The target was the antirestriction protein ArdA from Sulfurimonas, possibly a single domain of it, and the binder was a 75-residue minibinder.

Target sequence: MRVYITDLEAYNCGHLVGNWYTLPMNEDLLAEAIENELQRGKEICNSDHYHEEFFITDYECDYLVISEYSSLTNLNEIAEKMEALDEQQQTAVKIMLENNLANDIDSAIENIDNLICTGEVKISDVAYNYVNDCGLLETMPENLQSYFDYDKLGRDMEIEGSYFEDSDGVLWEYVA

Starting binder: SSVAEKLKENLYILKPKKMDEKVFLYLVKYAGFSGVTILEKSEDGRVWIFKLEGKTFRLRYDPEEKKITDIEELN

The predicted pose of the binder on its target:
């Protein structure tokens, strides 16, 4: 999560003074970095005013919409919780937040087991793994098993189930 | 209970090739249930304790025979 924080007083004076900040960041270091930016903005504007206000003018985050006056303390906390997760857990939480399967990051983490990575990019391969792993055709002669329509089963599974793609096109199943 | 009987009727005839969490959840769904909660599982997938329909069950899986050998209601 990256946010571009702009000096509000400098902006109102016609100067674009800002920096990118990568979250999470230690709160004391973040406050000091912003204070240094605002001091630089005061110097650039040659201003007798205090530069104490800032706002978010750009961001890079693939799981949240960030507004101009979003709480930096709240964003920093969310970024800390996300960073504490492994890569698979992060992917699951991002899917849950993007698709409104959870209301916040704490709920997403609490219910993380409700989203299962299939490891497949095609629904027909998910259908094959379901049938094969569960042994659903084991009582059928092997030569008849080859006629099973995994494309049809896969389409039915998509209609009846909740599947979501991650950024690599891998399918995840929501099971709650 | 009728839940235990339905689980047995649908699952004892199957030959699951493995027993991880994904396969377990698919088997419960195949048996006609939703909303299962896994309370405990052994590392080797041989024993599963779960809540279903407000009741607690134990399922045993034999990875050598590739079959579910026991389903018992605990409460």
């Amino acid at each position: 999560m990256r946010v571009y924080i702009t000096d509000l007083e400098a902006y109102n004076c016609g100067h674009l003074v800002g920096n990118w900040y990568t979250l999470p960041m230690n709160e004391d270091l973040l406050a000091e970095a912003i204070e240094n930016e605002l001091q630089r903005g005061k110097e650039i504007c040659n201003s007798d005013h205090y530069h104490e206000e800032f706002f978010i003018t750009d961001y890079e985050c693939d799981y949240l919409v960030i507004s101009e006056y979003s709480s930096l303390t709240n964003l920093n906390e969310i970024a800390e919780k996300m960073e504490a997760l492994d890569e698979q857990q992060q992917t699951a939480v991002k899917i849950m937040l993007e698709n409104n399967l959870a209301n916040d990051i704490d709920s997403a983490i609490e219910n993380i087991d409700n989203l299962i990575c299939t490891g497949e990019v095609k629904i027909s391969d998910v259908a094959y793994n379901y049938v094969n792993d569960c042994g659903l055709l084991e009582t059928m002669p092997e030569n008849l098993q080859s006629y099973f329509d995994y494309d049809k089963l896969g389409r039915d599974m998509e209609i009846e189930g909740s599947y979501f793609e991650d950024s690599d096109g891998v399918l995840w199943e929501y099971v709650a | 209970s009728s839940v235990a009987e339905k689980l047995k009727e649908n699952l004892y005839i199957l030959k699951p090739k493995k027993m991880d969490e994904k396969v377990f959840l698919y088997l419960v769904k195949y048996a006609g249930f939703s909303g299962v909660t896994i309370l405990e599982k052994s590392e080797d997938g041989r024993v599963w304790i779960f809540k279903l329909e407000g009741k607690t069950f134990r399922l045993r899986y034999d990875p050598e025979e590739k079959k579910i050998t026991d389903i018992e209601e605990l409460n």

The site combined acidic residues (Asp113, Asp133, Glu138, Glu160, Glu173) with hydrophobic ones (Ile116, Tyr130, Cys134, Leu136, Val175). The binder met it through its second helix and the preceding loop. Below, residues numbered above 100 are the target's and all others the binder's. All structures and binding effects were computed, and would need confirming by experiment.

Lys22Leu, in the second helix, raised predicted affinity and became the baseline. The lysine had packed against Ile116 and hydrogen-bonded to the Thr118 backbone. Leucine kept only the packing, so a nonpolar partner for Ile116 was probably worth more than that bond.

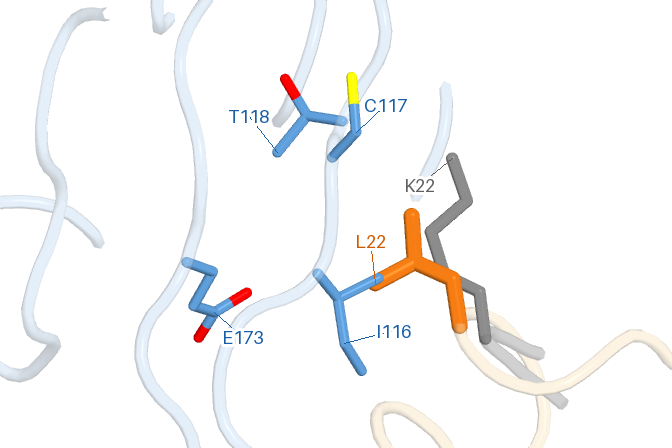
Lys22Leu near Ile116, Thr118 and Glu173, with the old side chain gray, the new one orange and target residues blue. Here and below, any dashes link polar atoms that lie close in one sampled model; the text follows the consensus of the predictions, so the two can differ.

I'd call the mutant with Lys17Tyr, Leu25Trp, Tyr26Phe and Tyr30Phe a heavy loser for predicted binding, and it was dropped. No reliable pose emerged. The mutations removed the groups behind Lys17's salt bridge to Glu138 and Tyr26's hydrogen bond to Glu173, and added bulk by Ile116, but their effects could not be separated.

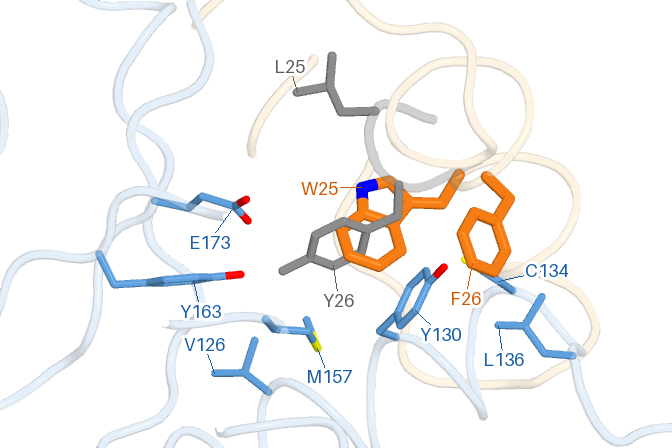
Tyr26Phe and Leu25Trp overlaid on the baseline pose, near Tyr130, Cys134 and Glu173.

Predicted binding after Tyr26Arg improved, and the mutation was kept. Arginine preserved this helix position's packing on Tyr130 and replaced the hydrogen bond to Glu173 with a salt bridge. That pairing apparently outweighed the loss of Lys29's bridge to the same glutamate and of packing by Val23 on Asp133 and Leu25 on Ile116.

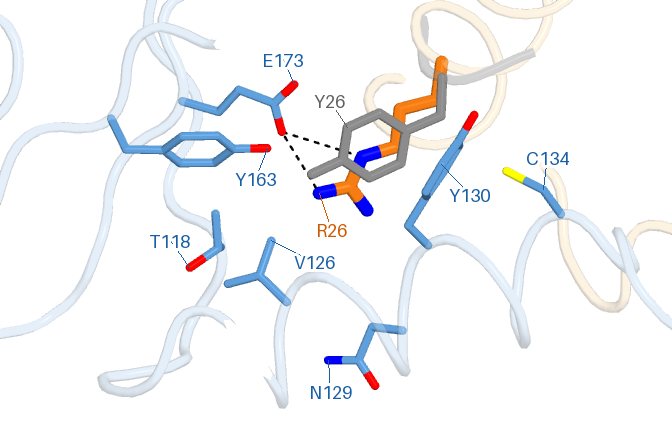
Tyr26Arg near Tyr130, Cys134 and Glu173.

For predicted binding, Ile13Pro with Leu25Lys was inconsequential, leaving the baseline in place. Loop residue 13 grazed Thr139 either way, and lysine's hydrocarbon stem packed on Val175 as leucine had. A new hydrogen bond from Lys29 to Ser162 brought no evident gain.

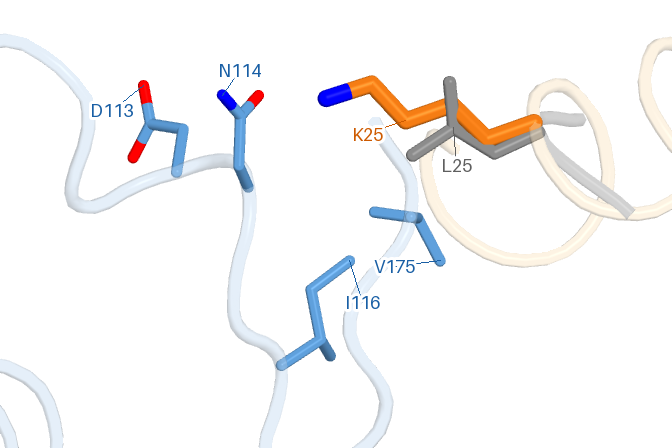
Leu25Lys near Asp113, Ile116 and Val175.

Leu25Lys alone kept predicted affinity about the same and was not retained. The lysine again packed on Val175 and now hydrogen-bonded to the Asp113 backbone, perhaps just repaying the cost of bringing a charge into the interface.

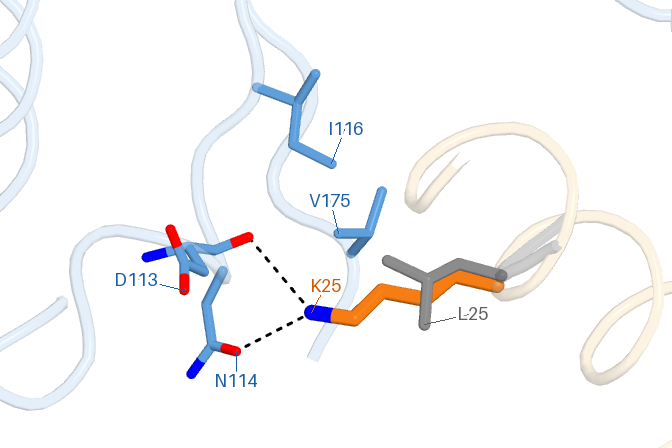
Leu25Lys beside Asp113, Asn114 and Val175.

I'd call the combination of Lys17Gln, Lys18Phe, Leu25Lys and Lys55Glu a predicted winner, and it became the baseline. In the loop, Gln17 gave up contact with Asn132 and the salt bridge to Glu138, but kept its backbone hydrogen bond to Asp133 and packed there. Phe18 still packed on Asp133, without lysine's salt bridge. Lys25 bonded to the Asp113 backbone, while strand residue 55 made no lasting contact. Lys15 gained a backbone bond to Gly135, and Pro16 left Cys134. The loop may have seated better, though no single mutation could be credited.

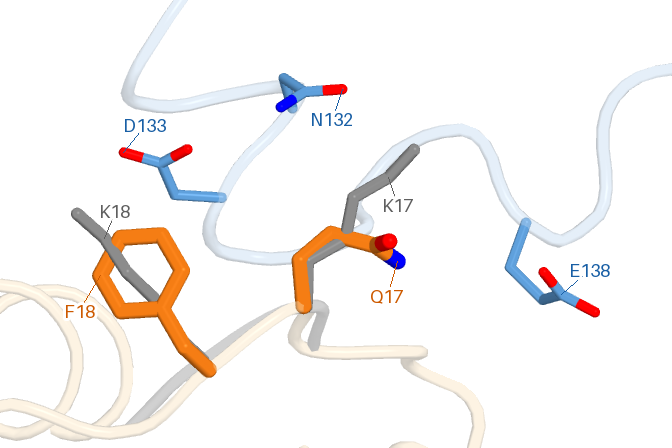
Lys17Gln and Lys18Phe near Asn132, Asp133 and Glu138.

Predicted binding after Lys15Gly, Gln17Leu, Val23Trp and Lys29Glu fell sharply, so the baseline stood. The mutant could not be placed with confidence. Glycine may have loosened the loop bonded to Gly135 and Asp133, tryptophan may have crowded Asp133 and Cys134, and Glu29 put an acid near an acidic surface. Any of these could have contributed.

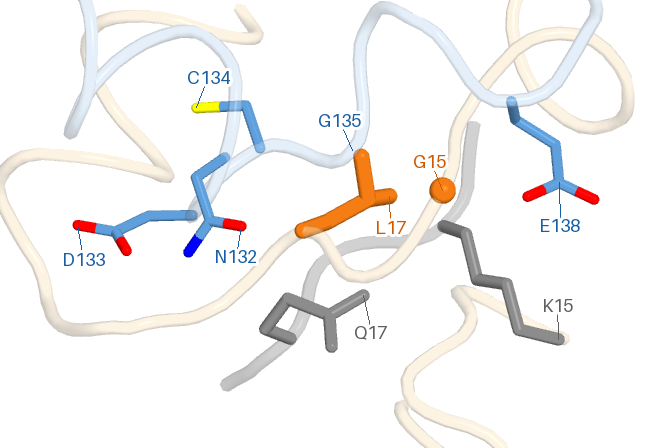
Gln17Leu and Lys15Gly superimposed on the baseline pose, near Asp133, Gly135 and Glu138.

For predicted binding, the set of Phe18Tyr, Glu21Asp, Lys29Glu and Gly35Ala was very harmful, and it was discarded. Tyr18 added a hydrogen bond to Asp133, but Asp21 and Ala35 had no stable contacts, and the bonds from Lys15 to Gly135 and Lys25 to Asp113 vanished. Residue 29 traded its bond to Ser162 for a like charge beside Glu173, making repulsion a plausible but unisolated cause.

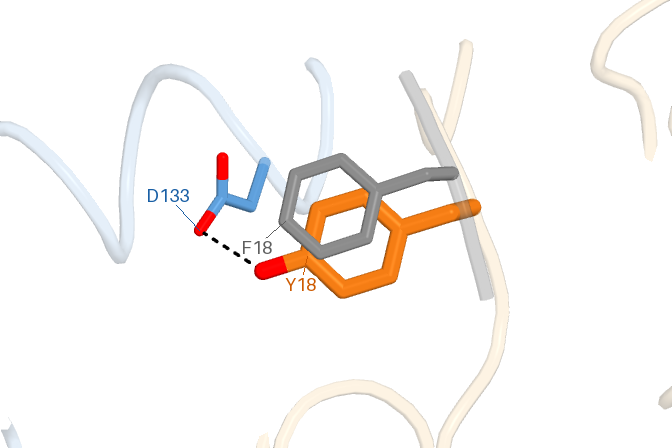
Phe18Tyr beside Asp133.

Leu22Ile lowered predicted affinity and was set aside. Isoleucine still packed on Ile116, and Lys29 gained a salt bridge to Glu173, but Lys25 came off Val175. Branching close to the backbone may have shifted how the helix lay.

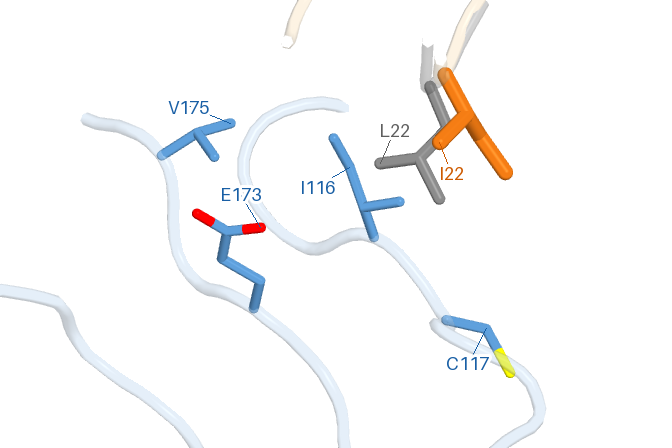
Leu22Ile near Ile116, Glu173 and Val175.

I'd call Ile13Pro on its own neutral for predicted binding, and the baseline stayed. Isoleucine had brushed Glu138 and proline brushed Thr139 as well, probably too lightly to matter.

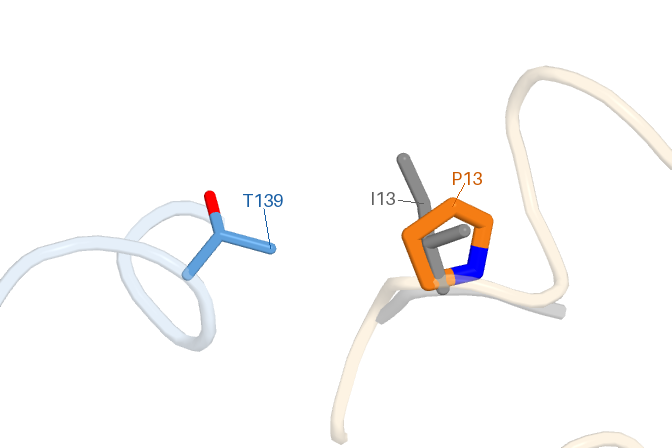
Ile13Pro near Thr139.

Predicted binding after Tyr61Phe was essentially unchanged, and it was not kept. Neither ring had lasting contact with the target from the third strand, so the lost hydroxyl had no partner there.

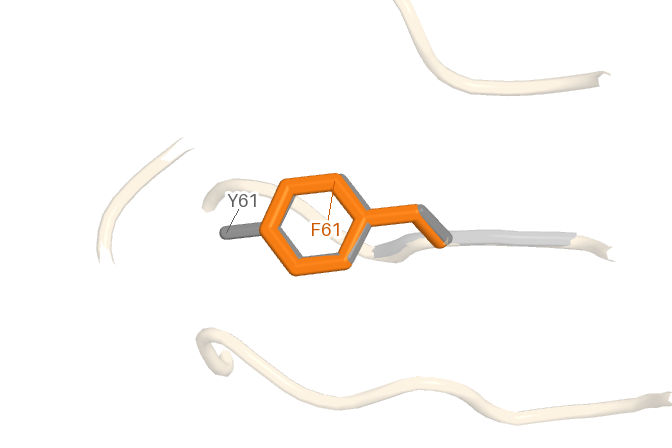
Tyr61Phe, with no target residue close enough to draw.

For predicted binding, Arg60Thr was inconsequential, and it was left out too. Neither residue engaged the target from this strand, suggesting that a positive charge away from the site contributed little.

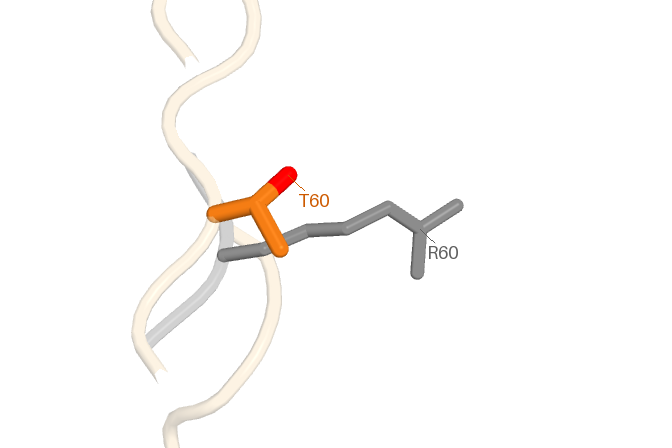
Arg60Thr, with no target residue within drawing range.

Ile13Pro with Glu21Met raised predicted affinity and became the baseline. Pro13 remained peripheral. In the helix, Glu21 had sat near the like-charged Asp113, whereas methionine packed on Ile116. Leu22 now also packed on Glu173, and Lys25 packed on Asp113 and hydrogen-bonded to Asn114. Since Ile13Pro alone had been neutral, the gain probably came from replacing repulsion with hydrophobic contact at position 21.

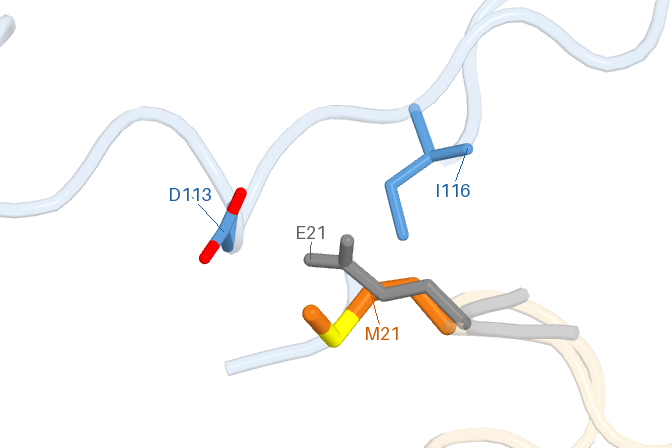
Glu21Met near Asp113 and Ile116.

I'd call Lys25Leu a heavy loser for predicted binding, and the lysine stayed. It had hydrogen-bonded to Asn114 and the backbones of Asp113 and Val175, while leucine only packed on Val175. Met21 also left Ile116, and Leu22 and Arg26 stopped packing on Glu173. The opposite swap had been neutral earlier, so lysine's value apparently depended on its surroundings, possibly including the removal of Glu21.

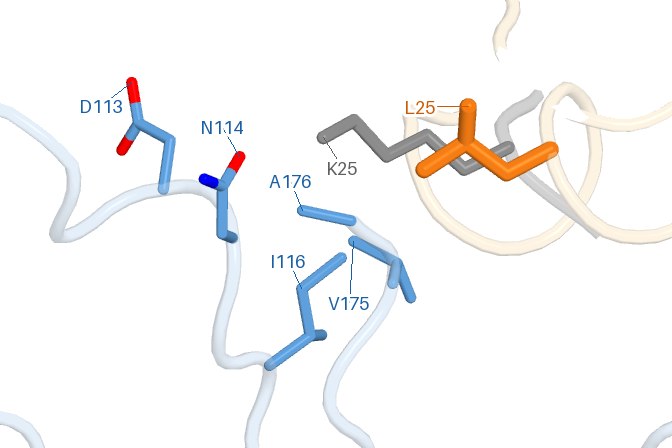
Lys25Leu near Asp113, Asn114 and Val175.

Predicted binding after Pro13Lys and Arg26Met dropped steeply, and neither was kept. Lys13 only skimmed Thr139. Methionine retained the packing on Tyr130 and Cys134 but lost Glu173, salt bridge included, and contacts of Lys15, Leu22 and Lys25 fell away too. The missing charge was the likelier cause, though it was not tested alone.

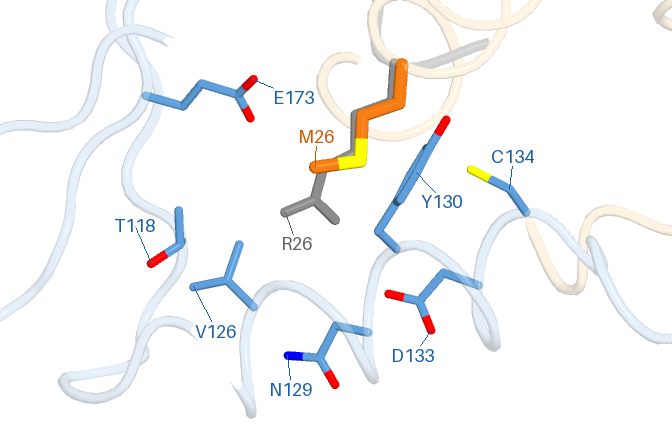
Arg26Met near Tyr130, Cys134 and Glu173.

For predicted binding, Leu22Ile was harmful on this baseline too, and leucine remained. Isoleucine held Ile116 but not Glu173, and packing by Met21, Lys25 and Arg26 was reduced. Side-chain shape seemed to matter here as well as hydrophobicity.

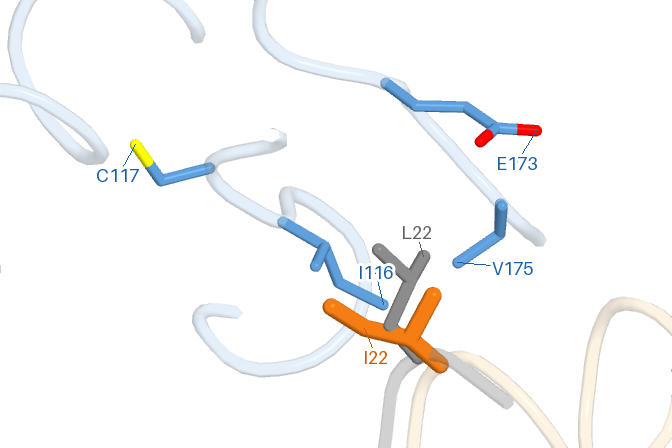
Leu22Ile beside Ile116, Cys117 and Glu173.

Leu27Ile with Gly35Met lowered predicted affinity and was dropped. Helix residue 27 still packed on Cys134, but loop residue 35 went from a backbone hydrogen bond with Ala176 to a glancing contact. Lys25 stopped packing on Asp113, and Arg26 on Glu173. Either the branched isoleucine or the loss of glycine's flexibility could have been responsible.

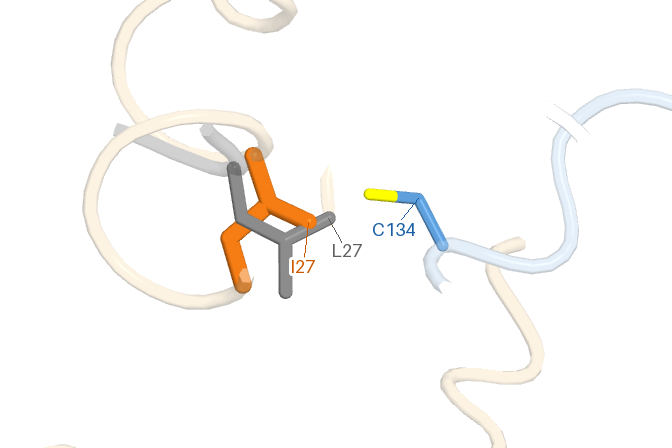
Leu27Ile beside Cys134.

I'd call Leu22Lys with Lys25Leu a clear loser, with far weaker predicted binding, so the baseline held. Lys22 packed on Ile116 but not Glu173, and Leu25 lost the lysine's hydrogen bonds, merely grazing its neighbours. Met21 left Ile116, Gly35 lost its bond to Ala176, and a new bridge from Lys29 to Glu173 did not compensate. The placement of the charge evidently mattered, since the composition was unchanged.

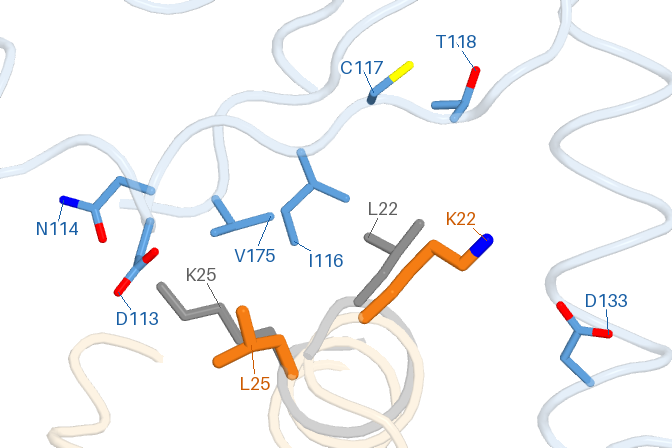
Lys25Leu and Leu22Lys near Asp113, Asn114, Ile116 and Val175.

The best design carried Ile13Pro, Lys17Gln, Lys18Phe, Glu21Met, Lys22Leu, Leu25Lys, Tyr26Arg and Lys55Glu. Its predicted binding was far better than the starting binder's, and its interface was modelled with confidence.

Final binder: SSVAEKLKENLYPLKPQFMDMLVFKRLVKYAGFSGVTILEKSEDGRVWIFKLEGETFRLRYDPEEKKITDIEELN

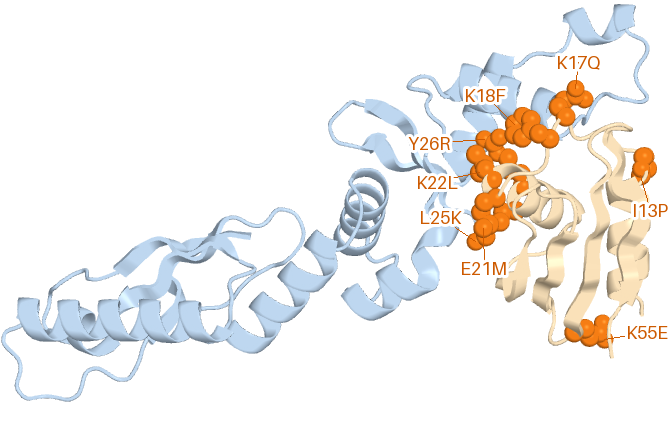
The final complex, with the target pale blue, the binder pale orange and side chains that differ from the start as orange spheres.

The predictions favored a helix offering hydrophobic side chains to Ile116, with methionine at 21 and leucine rather than isoleucine or lysine at 22. Beside them they favored long, positive side chains: Arg26 to pack on Tyr130 and Cys134 while pairing with Glu173, and Lys25 to reach Asp113, Asn114 and Val175 once its surroundings suited it.

Less directly tested support came from Leu27 on Cys134, Leu14 and Tyr30 on Leu136, Phe18 on Asp133, Lys29 paired with Glu160, and backbone hydrogen bonds from residues 15, 17 and 35. Positions 13, 60 and 61 offered little with the mutations tried. The predictions argued against stripping the positive charge from 25 or 26 and, more tentatively, against acids at 21 or 29 or a replacement for Gly35.